# Side-chain preferences at a minibinder–thioredoxin interface

The target is thioredoxin from Thermosphaera aggregans: MYELNSREEFERALTANELVIIEYYYPGSKESSILSETIKELEKHIDPNIFVCKVNALREDITGEKLSPTPLIRVYYKGAMIFEQKGVFENLDLNVQVLRRGIRSTLASKGVKIRV

The starting design is a 93-residue minibinder: SARDRIDGMLRRIEALLGDPDGLIDALIELDPADFAVADALMDGEISVEEYRRYVRRLDAFLERLLAALRRHAPDETEAIREVEDIAEQNKED

Computed backbone of the complex, before any changes:
Amino acid sequence: MYELNSREEFERALTANELVIIEYYYPGSKESSILSETIKELEKHIDPNIFVCKVNALREDITGEKLSPTPLIRVYYKGAMIFEQKGVFENLDLNVQVLRRGIRSTLASKGVKIRV
Amino acid sequence: SARDRIDGMLRRIEALLGDPDGLIDALIELDPADFAVADALMDGEISVEEYRRYVRRLDAFLERLLAALRRHAPDETEAIREVEDIAEQNKED
């Protein structure tokens, strides 16, 4: 999974890609490790043009915000956040199902036809 | 409770599905219901088994909505296409 290592990369990810999935991770977090595995599984099923990446949530200089210490996933469409989910379950298949349904519902409500 | 809130949302969707003039409103209410079920799971207010049962009910409502749209509002081509797309993607789960 590509890691965003600068504010420029973060902004480029949002402007250069129609749909972006960003994992906000905390180094050494078990929950972040589970979320990373969840996103790896998710990538097998989604539109290959979706840009999937991660950023260290402690890097306020990159994200532009101070975040709570919990795993976070955000989905951005044309540079705007359309979906956010905090937390993760131990069960990989459950995490994937919950994410896919949430993202699908969000995209459908906006008339966006991108496979998730 | 989260269960009471979800059950109320599902009863409303079911009532809307029984009304040919309520089908677009049923479509609009499906997304909030899906989010409420997911939120309740994430908050620990319902079990995984309850989540899966609610999801199966929502998927069944979506199929009923598609059939009702085709029968009673076939000119709602955008809504029909939207429901077809969601139903197809959900079957991949």
């Amino acid at each position: 999974m590509y890691e965003l290592n600068s504010r420029e990369e973060f902004e480029r990810a949002l402007t250069a890609n129609e749909l972006v999935i960003i994992e906000y991770y905390y180094p050494g977090s078990k929950e972040s490790s589970i979320l990373s595995e969840t996103i790896k599984e998710l990538e097998k099923h989604i539109d290959p043009n979706i840009f999937v990446c991660k950023v260290n949530a402690l890097r306020e200089d990159i994200t532009g915000e101070k975040l709570s210490p919990t795993p976070l996933i955000r989905v951005y469409y044309k540079g705007a956040m359309i979906f956010e989910q905090k937390g993760v379950f131990e069960n990989l298949d459950l995490n994937v199902q919950v994410l896919r349904r949430g993202i699908r519902s969000t995209l459908a409500s906006k008339g966006v036809k991108i496979r998730v | 409770s989260a269960r009471d809130r979800i059950d109320g949302m599902l009863r409303r969707i079911e009532a809307l599905l029984g009304d040919p003039d309520g089908l677009i409103d049923a479509l609009i209410e499906l997304d909030p219901a899906d989010f409420a079920v997911a939120d309740a799971l994430m908050d620990g207010e319902i079990s995984v088994e309850e989540y899966r049962r609610y999801v199966r009910r929502l998927d069944a409502f979506l199929e009923r909505l598609l059939a009702a749209l085709r029968r009673h509002a076939p000119d709602e081509t955008e809504a029909i296409r939207e429901v077809e797309d969601i139903a197809e993607q959900n079957k991949e789960d």

The site centres on a target helix bearing Arg100, Arg101 and Arg104, with the nonpolar Phe83, Phe89, Leu94 and Val98 alongside. The binder meets it with helices 2, 3 and 4 and its C-terminal tail.

None of these binders has been made or assayed; all structures and binding effects are predictions. Each design applies one or more swaps to the template, the best design so far, and is compared with it.

## The arginine-rich face

Q89S shortens a helix 4 glutamine that lies against target Arg104, shares a backbone hydrogen bond with it, and bonds to the backbone of target Val116. Under this swap, predicted affinity falls sharply. Serine keeps the Arg104 contacts but loses Val116, and binder Asn90 loses its bond to Arg104, suggesting that reach matters here.

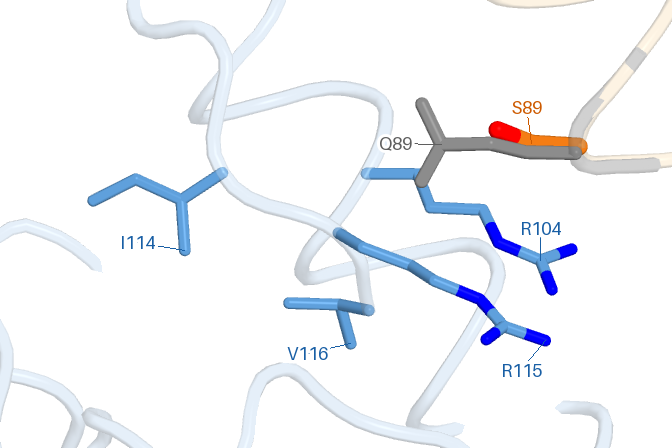
Q89S beside target Arg104, Arg115 and Val116, with the old side chain gray, the new one orange and target residues blue. Only one of the repeated predictions is pictured each time, with dashes for its possible hydrogen bonds; the discussion ignores those that don't recur across predictions.

D59Q neutralizes a helix 3 aspartate that forms a salt bridge with target Arg101. Due to the swap, the modelled interaction is undermined. Glutamine only grazes the arginine, and the missing charge pair is the likely cost.

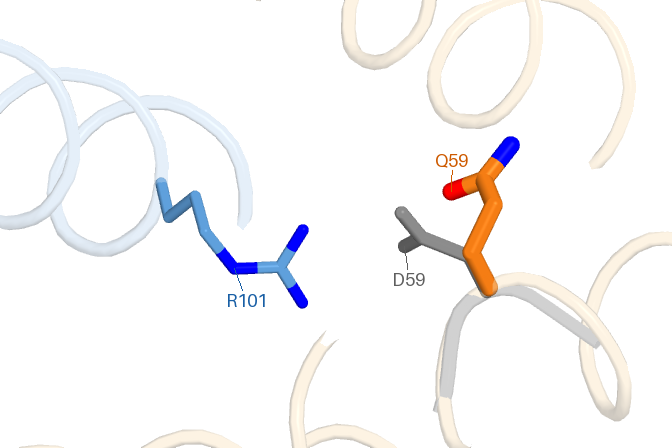
D59Q beside target Arg101.

D34E lengthens a helix 2 aspartate that also pairs with target Arg101. The prediction is improved binding, and this design becomes the template. Glu34 keeps the salt bridge and rests against target Arg101 and Ser105, so the extra methylene probably adds packing without sacrificing charge.

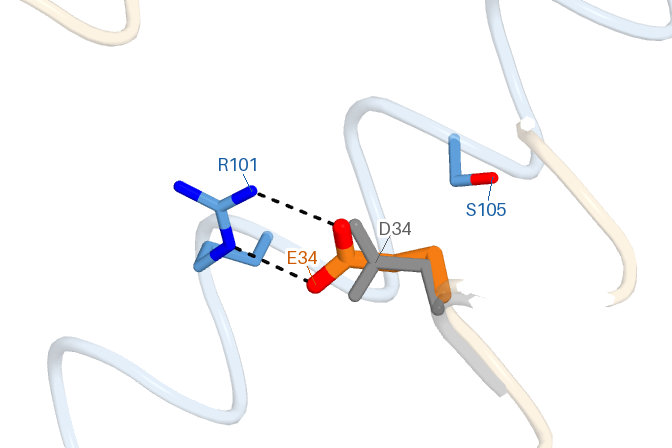
D34E beside target Arg101 and Ser105.

D59E, D85K and Q89E together alter the helix 3 partner of target Arg101, a helix 4 aspartate grazing target Lys113, and the glutamine contacting target Arg104, Arg115 and Val116. Under these swaps, computed affinity drops steeply. The binder sits differently: Glu59 and Lys85 have no lasting contacts, and Glu89 merely brushes Arg101. No single swap can be blamed.

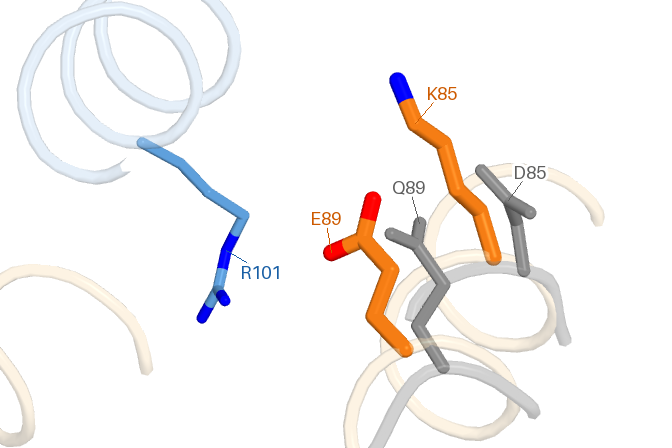
Q89E and D85K with target Arg101, the old binder overlaid on the new pose.

## Along the target helix and past its end

D31H replaces a helix 2 aspartate that touches and hydrogen-bonds to target Ser105. The predicted interaction is reinforced, and His31 joins the template. Histidine preserves these contacts and extends to target Ser109, plausibly because its ring covers more surface while remaining polar.

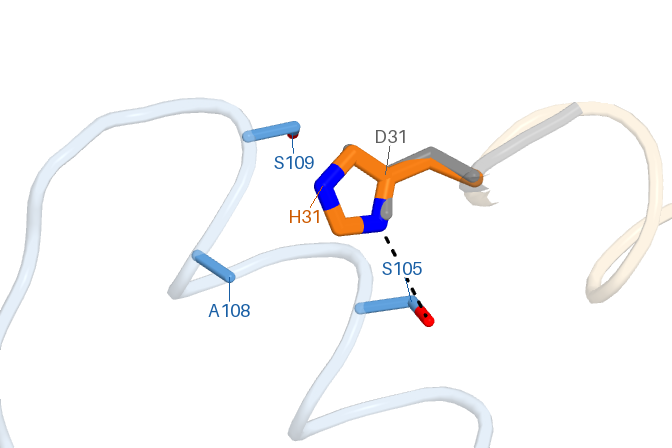
D31H beside target Ser105, Ala108 and Ser109.

A38T enlarges a helix 2 alanine in faint contact with target Val98. The model returns impaired binding. Threonine only skims target Val98 and Gly102, while binder His31 trades target Ser105 for Ala108 and binder Leu41 leaves target Leu94. The cost may lie in these neighbouring shifts.

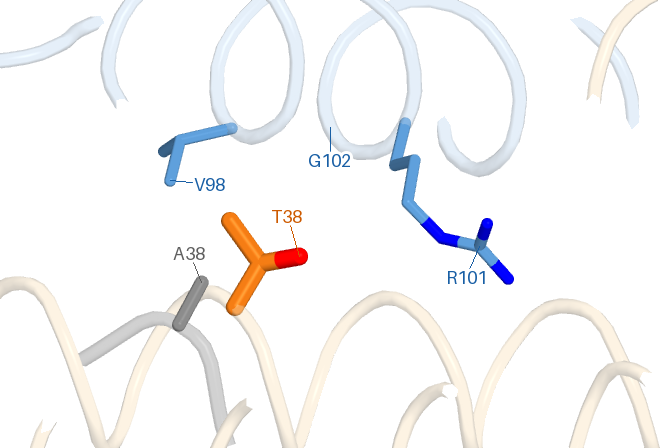
A38T beside target Val98, Arg101 and Gly102.

E82F puts an aromatic ring on helix 4, where glutamate rests against target Ala108. Under E82F, expected affinity moves far downward. Phenylalanine meets target Gly111 instead, which may offer little burial for a ring, though the contacts hardly explain so large a loss.

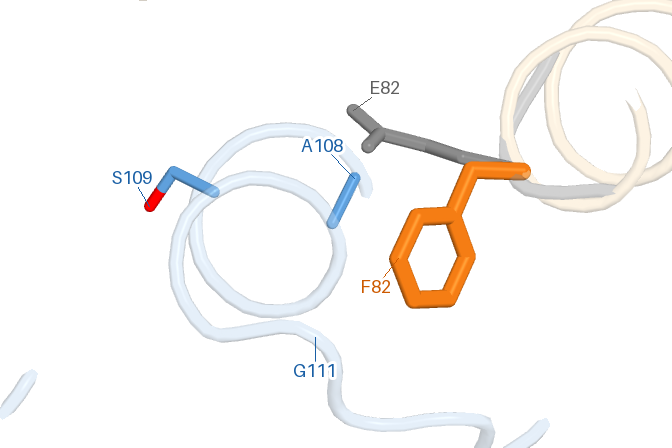
E82F beside target Ala108, Ser109 and Gly111.

R81K exchanges a helix 4 arginine lying near the similarly charged target Lys113. The modelled interaction is essentially undisturbed, and the template keeps Arg81. Lysine scarcely meets Lys113 and is still positive, so presumably little changes.

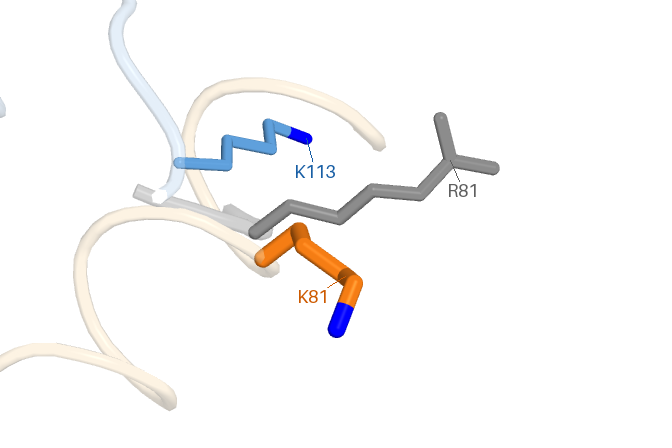
R81K beside target Lys113.

## The salt bridges and the nonpolar patch

E34K, L41Y and E92I change a partner of target Arg101 and Ser105, a helix 2 leucine against target Phe89 and Leu94, and a helix 4 glutamate bridging target Arg100 and Arg115. The prediction is severely impaired binding. The binder cannot be placed reliably, so new contacts are unknown. Losing acids that face arginines is a plausible cause, as is the bulk of tyrosine.

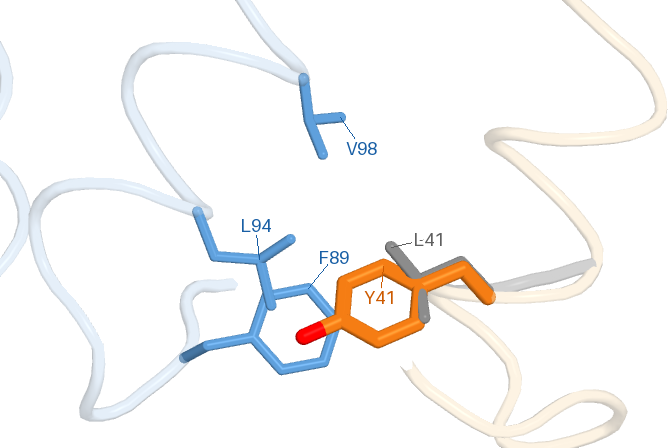
L41Y overlaid on the earlier pose, with target Phe89, Leu94 and Val98.

E34D shortens the glutamate that pairs with target Arg101 and lies along it and Ser105. Under this reversal, predicted affinity moves downward. The salt bridge survives, but the packing disappears, as does the hydrogen bond from binder His31 to Ser105. Length appears to count alongside charge.

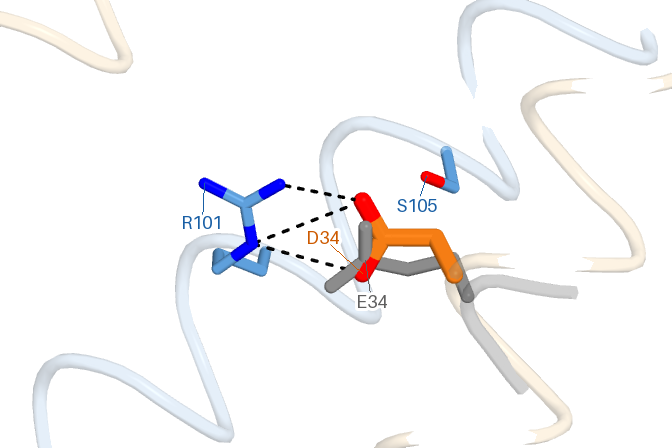
E34D beside target Arg101 and Ser105.

D93L replaces the binder's terminal aspartate, which pairs with target Arg100 and Arg104. Due to this swap, the computed interaction is weakened. Leucine lies against target Gln97, Arg100 and Arg101, but nonpolar contact apparently cannot repay the lost salt bridges.

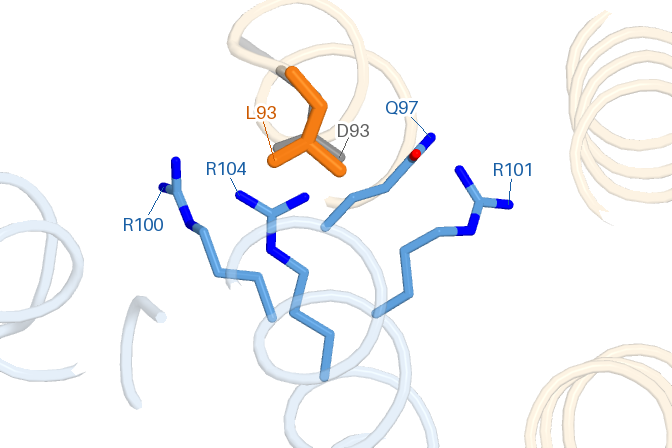
D93L among target Gln97, Arg100, Arg101 and Arg104.

H31L, F35M and D59K alter the histidine on target Ser105 and Ser109, a helix 2 phenylalanine covering target Gly102, Ser105 and Thr106, and an acid paired with target Arg101. The model gives greatly impaired binding, with no dependable bound arrangement. Repulsion between binder Lys59 and Arg101 could contribute, but cannot be separated from the other changes.

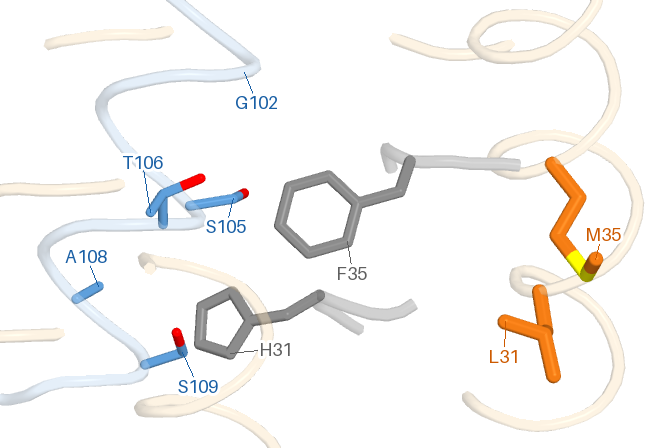
H31L and F35M overlaid on the earlier pose, with target Gly102, Ser105, Thr106 and Ser109.

L41W alone enlarges the leucine seated against target Phe89 and Leu94. Under L41W, predicted affinity plunges, and no trustworthy placement emerges. The space may be too tight for a large ring, a reading compatible with the design containing Tyr41.

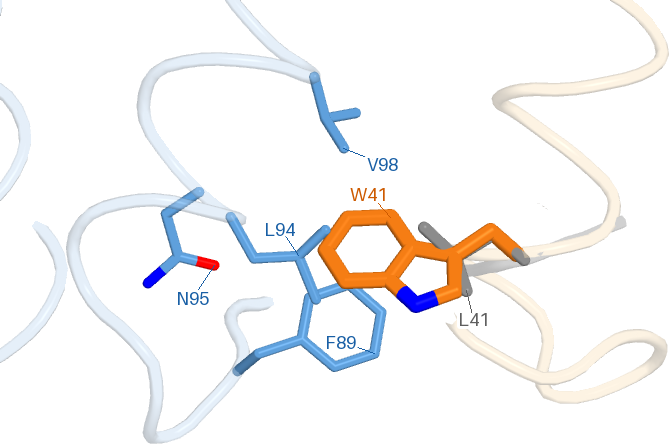
L41W overlaid on the earlier pose, with target Phe89, Leu94, Asn95 and Val98.

H31N, E34Q and L58F change the histidine on target Ser105 and Ser109, the glutamate paired with target Arg101, and a helix 3 leucine grazing that arginine. Due to these swaps, the modelled interaction is badly undermined. Asn31 touches Ser105, Gln34 hydrogen-bonds to it, and Phe58 finds no stable partner. The lost salt bridge at position 34 is a reasonable, though unisolated, suspect.

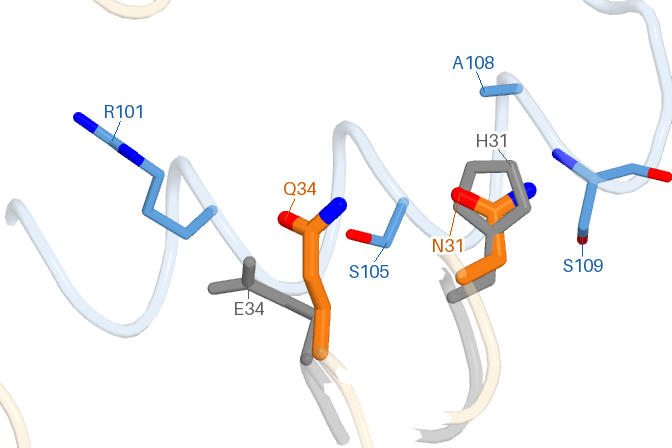
H31N and E34Q beside target Arg101, Ser105, Ala108 and Ser109.

H31N, D39M and M42I all lie on helix 2, replacing the same histidine, an aspartate without a regular partner, and a methionine against target Gln85, Gly87 and Phe89. The prediction is improved binding, and all three enter the template. Asn31 meets target Ala108, Met39 brushes target Phe83 and Glu84, and Ile42 settles against target Phe83, Gln85 and Val98. Binder Phe35 also gains Phe83, although binder Glu34 loses its packing. Better nonpolar fit may explain the gain, but credit belongs to the group.

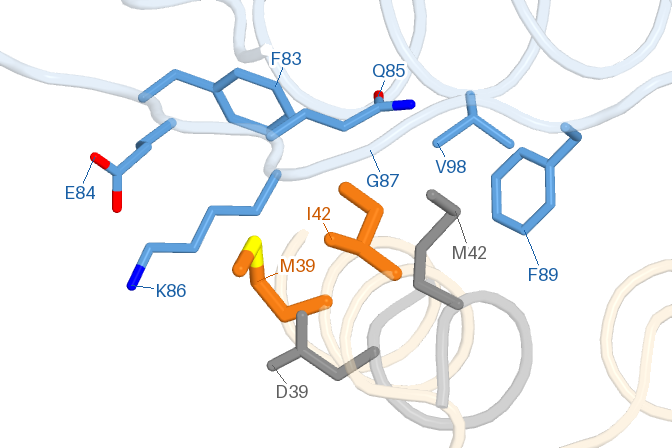
M42I and D39M beside target Phe83, Glu84, Gln85, Phe89 and Val98.

## The binder's tail and the middle of the site

E49A, V55T and D93N affect a helix 3 glutamate with no persistent contact, a helix 3 valine on target Arg101, and the terminal aspartate, which touches target Gln97 and bridges Arg100 and Arg104. Under these swaps, computed affinity declines. Ala49 remains unengaged, Thr55 retains Arg101, and Asn93 only hydrogen-bonds to Arg100. Binder Gln89 and Asn90 also lose contacts, so the tail may loosen in this combination.

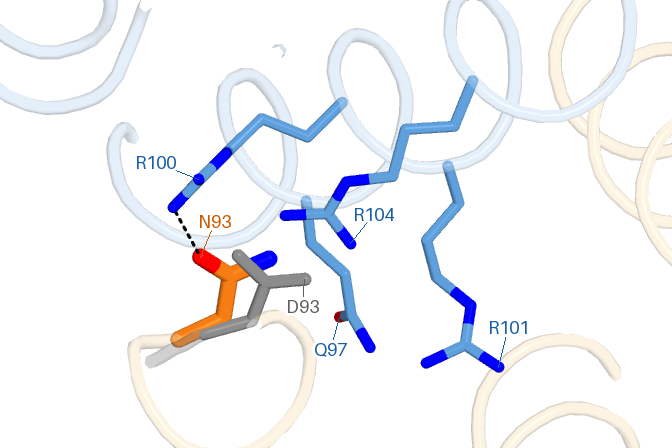
D93N among target Gln97, Arg100, Arg101 and Arg104.

Q89E adds charge to the glutamine that now lies against target Arg104 and hydrogen-bonds to it. The predicted interaction is largely undisturbed, and the template stands. Glutamate forms salt bridges with target Arg104 and Arg115, which perhaps only offset the contacts surrendered.

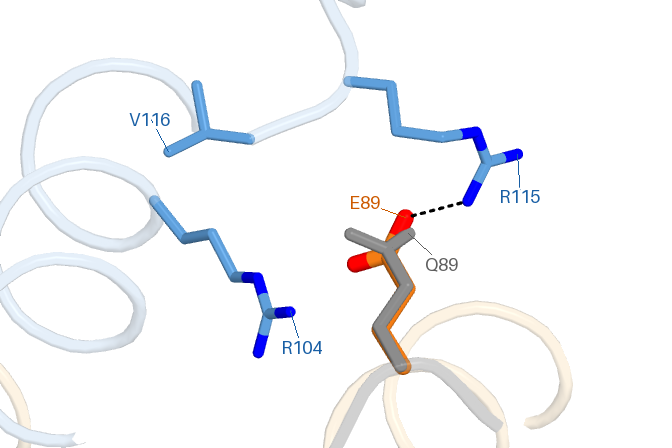
Q89E beside target Arg104, Arg115 and Val116.

A38T, Q89E and D93N combine changes to the alanine skimming target Val98 and Gly102, the glutamine on target Arg104, and the aspartate bridging target Arg100 and Arg104. The model reports roughly unaltered binding, so none is retained. Thr38 contacts Gly102, Glu89 pairs with Arg104, and Asn93 keeps only target Gln97. The new acid at position 89 may compensate for the one removed at 93.

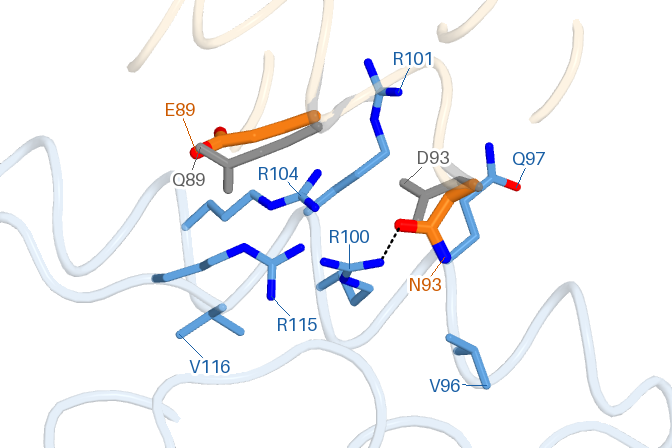
D93N and Q89E among target Gln97, Arg100, Arg104 and Arg115.

A38T alone again enlarges the alanine near target Val98 and Gly102. Under this swap, predicted affinity hardly moves, and Ala38 stays. Threonine rests on Gly102, binder Asn31 shifts from target Ala108 to Ser105, and binder Phe35 loses target Phe83 and Thr106. Since the same swap was unfavorable in an earlier template, its effect seems to depend on its neighbours.

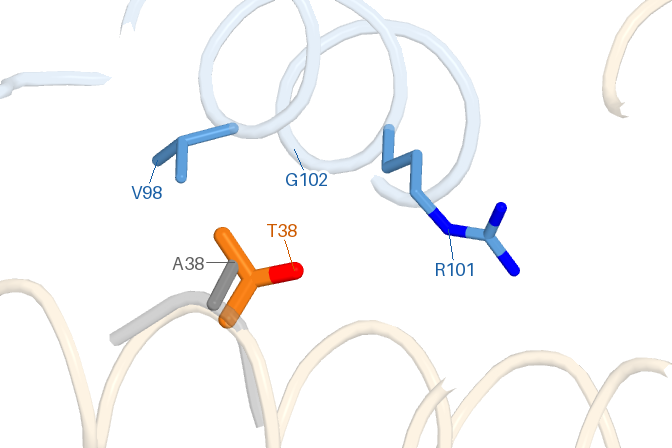
A38T beside target Val98, Arg101 and Gly102.

## The whole interface

The best design carries D31N, D34E, D39M and M42I and is predicted to bind far better than the start: SARDRIDGMLRRIEALLGDPDGLIDALIELNPAEFAVAMALIDGEISVEEYRRYVRRLDAFLERLLAALRRHAPDETEAIREVEDIAEQNKED

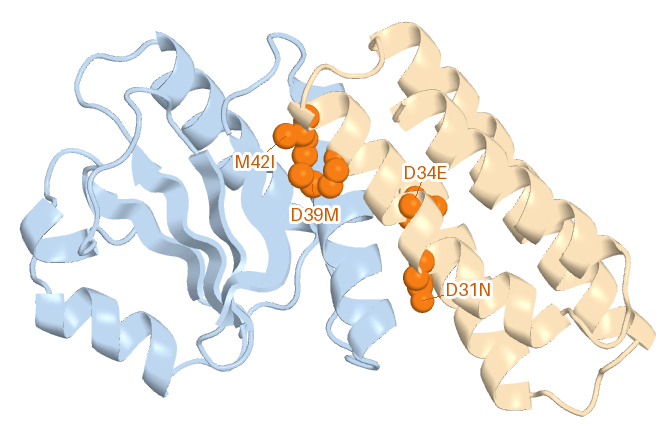
The final complex, with the target pale blue, the binder pale orange and side chains that differ from the start as orange spheres.

The predictions favor a binder that meets the target's arginines with acids. Binder Glu34 and Asp59 engage target Arg101, with glutamate preferred to aspartate at 34. Binder Glu92 and Asp93 together engage target Arg100, Arg104 and Arg115, supported by hydrogen bonds from binder Asn90. Position 89 suits a long polar side chain, either glutamine or glutamate.

Beside these charges, the favored design covers target Phe83, Phe89, Leu94 and Val98 with binder Phe35, Leu41, Ile42, Val48 and Tyr51, although the last two are never varied. At binder position 31, histidine is preferred to aspartate, while asparagine is supported only in company with Met39 and Ile42.

The predictions argue against serine at binder position 89, tryptophan at 41, phenylalanine at 82 and leucine at 93. Every design that neutralizes or reverses the charge at 34 or 59 is also expected to bind less well, and threonine at 38 offers no modelled advantage over alanine.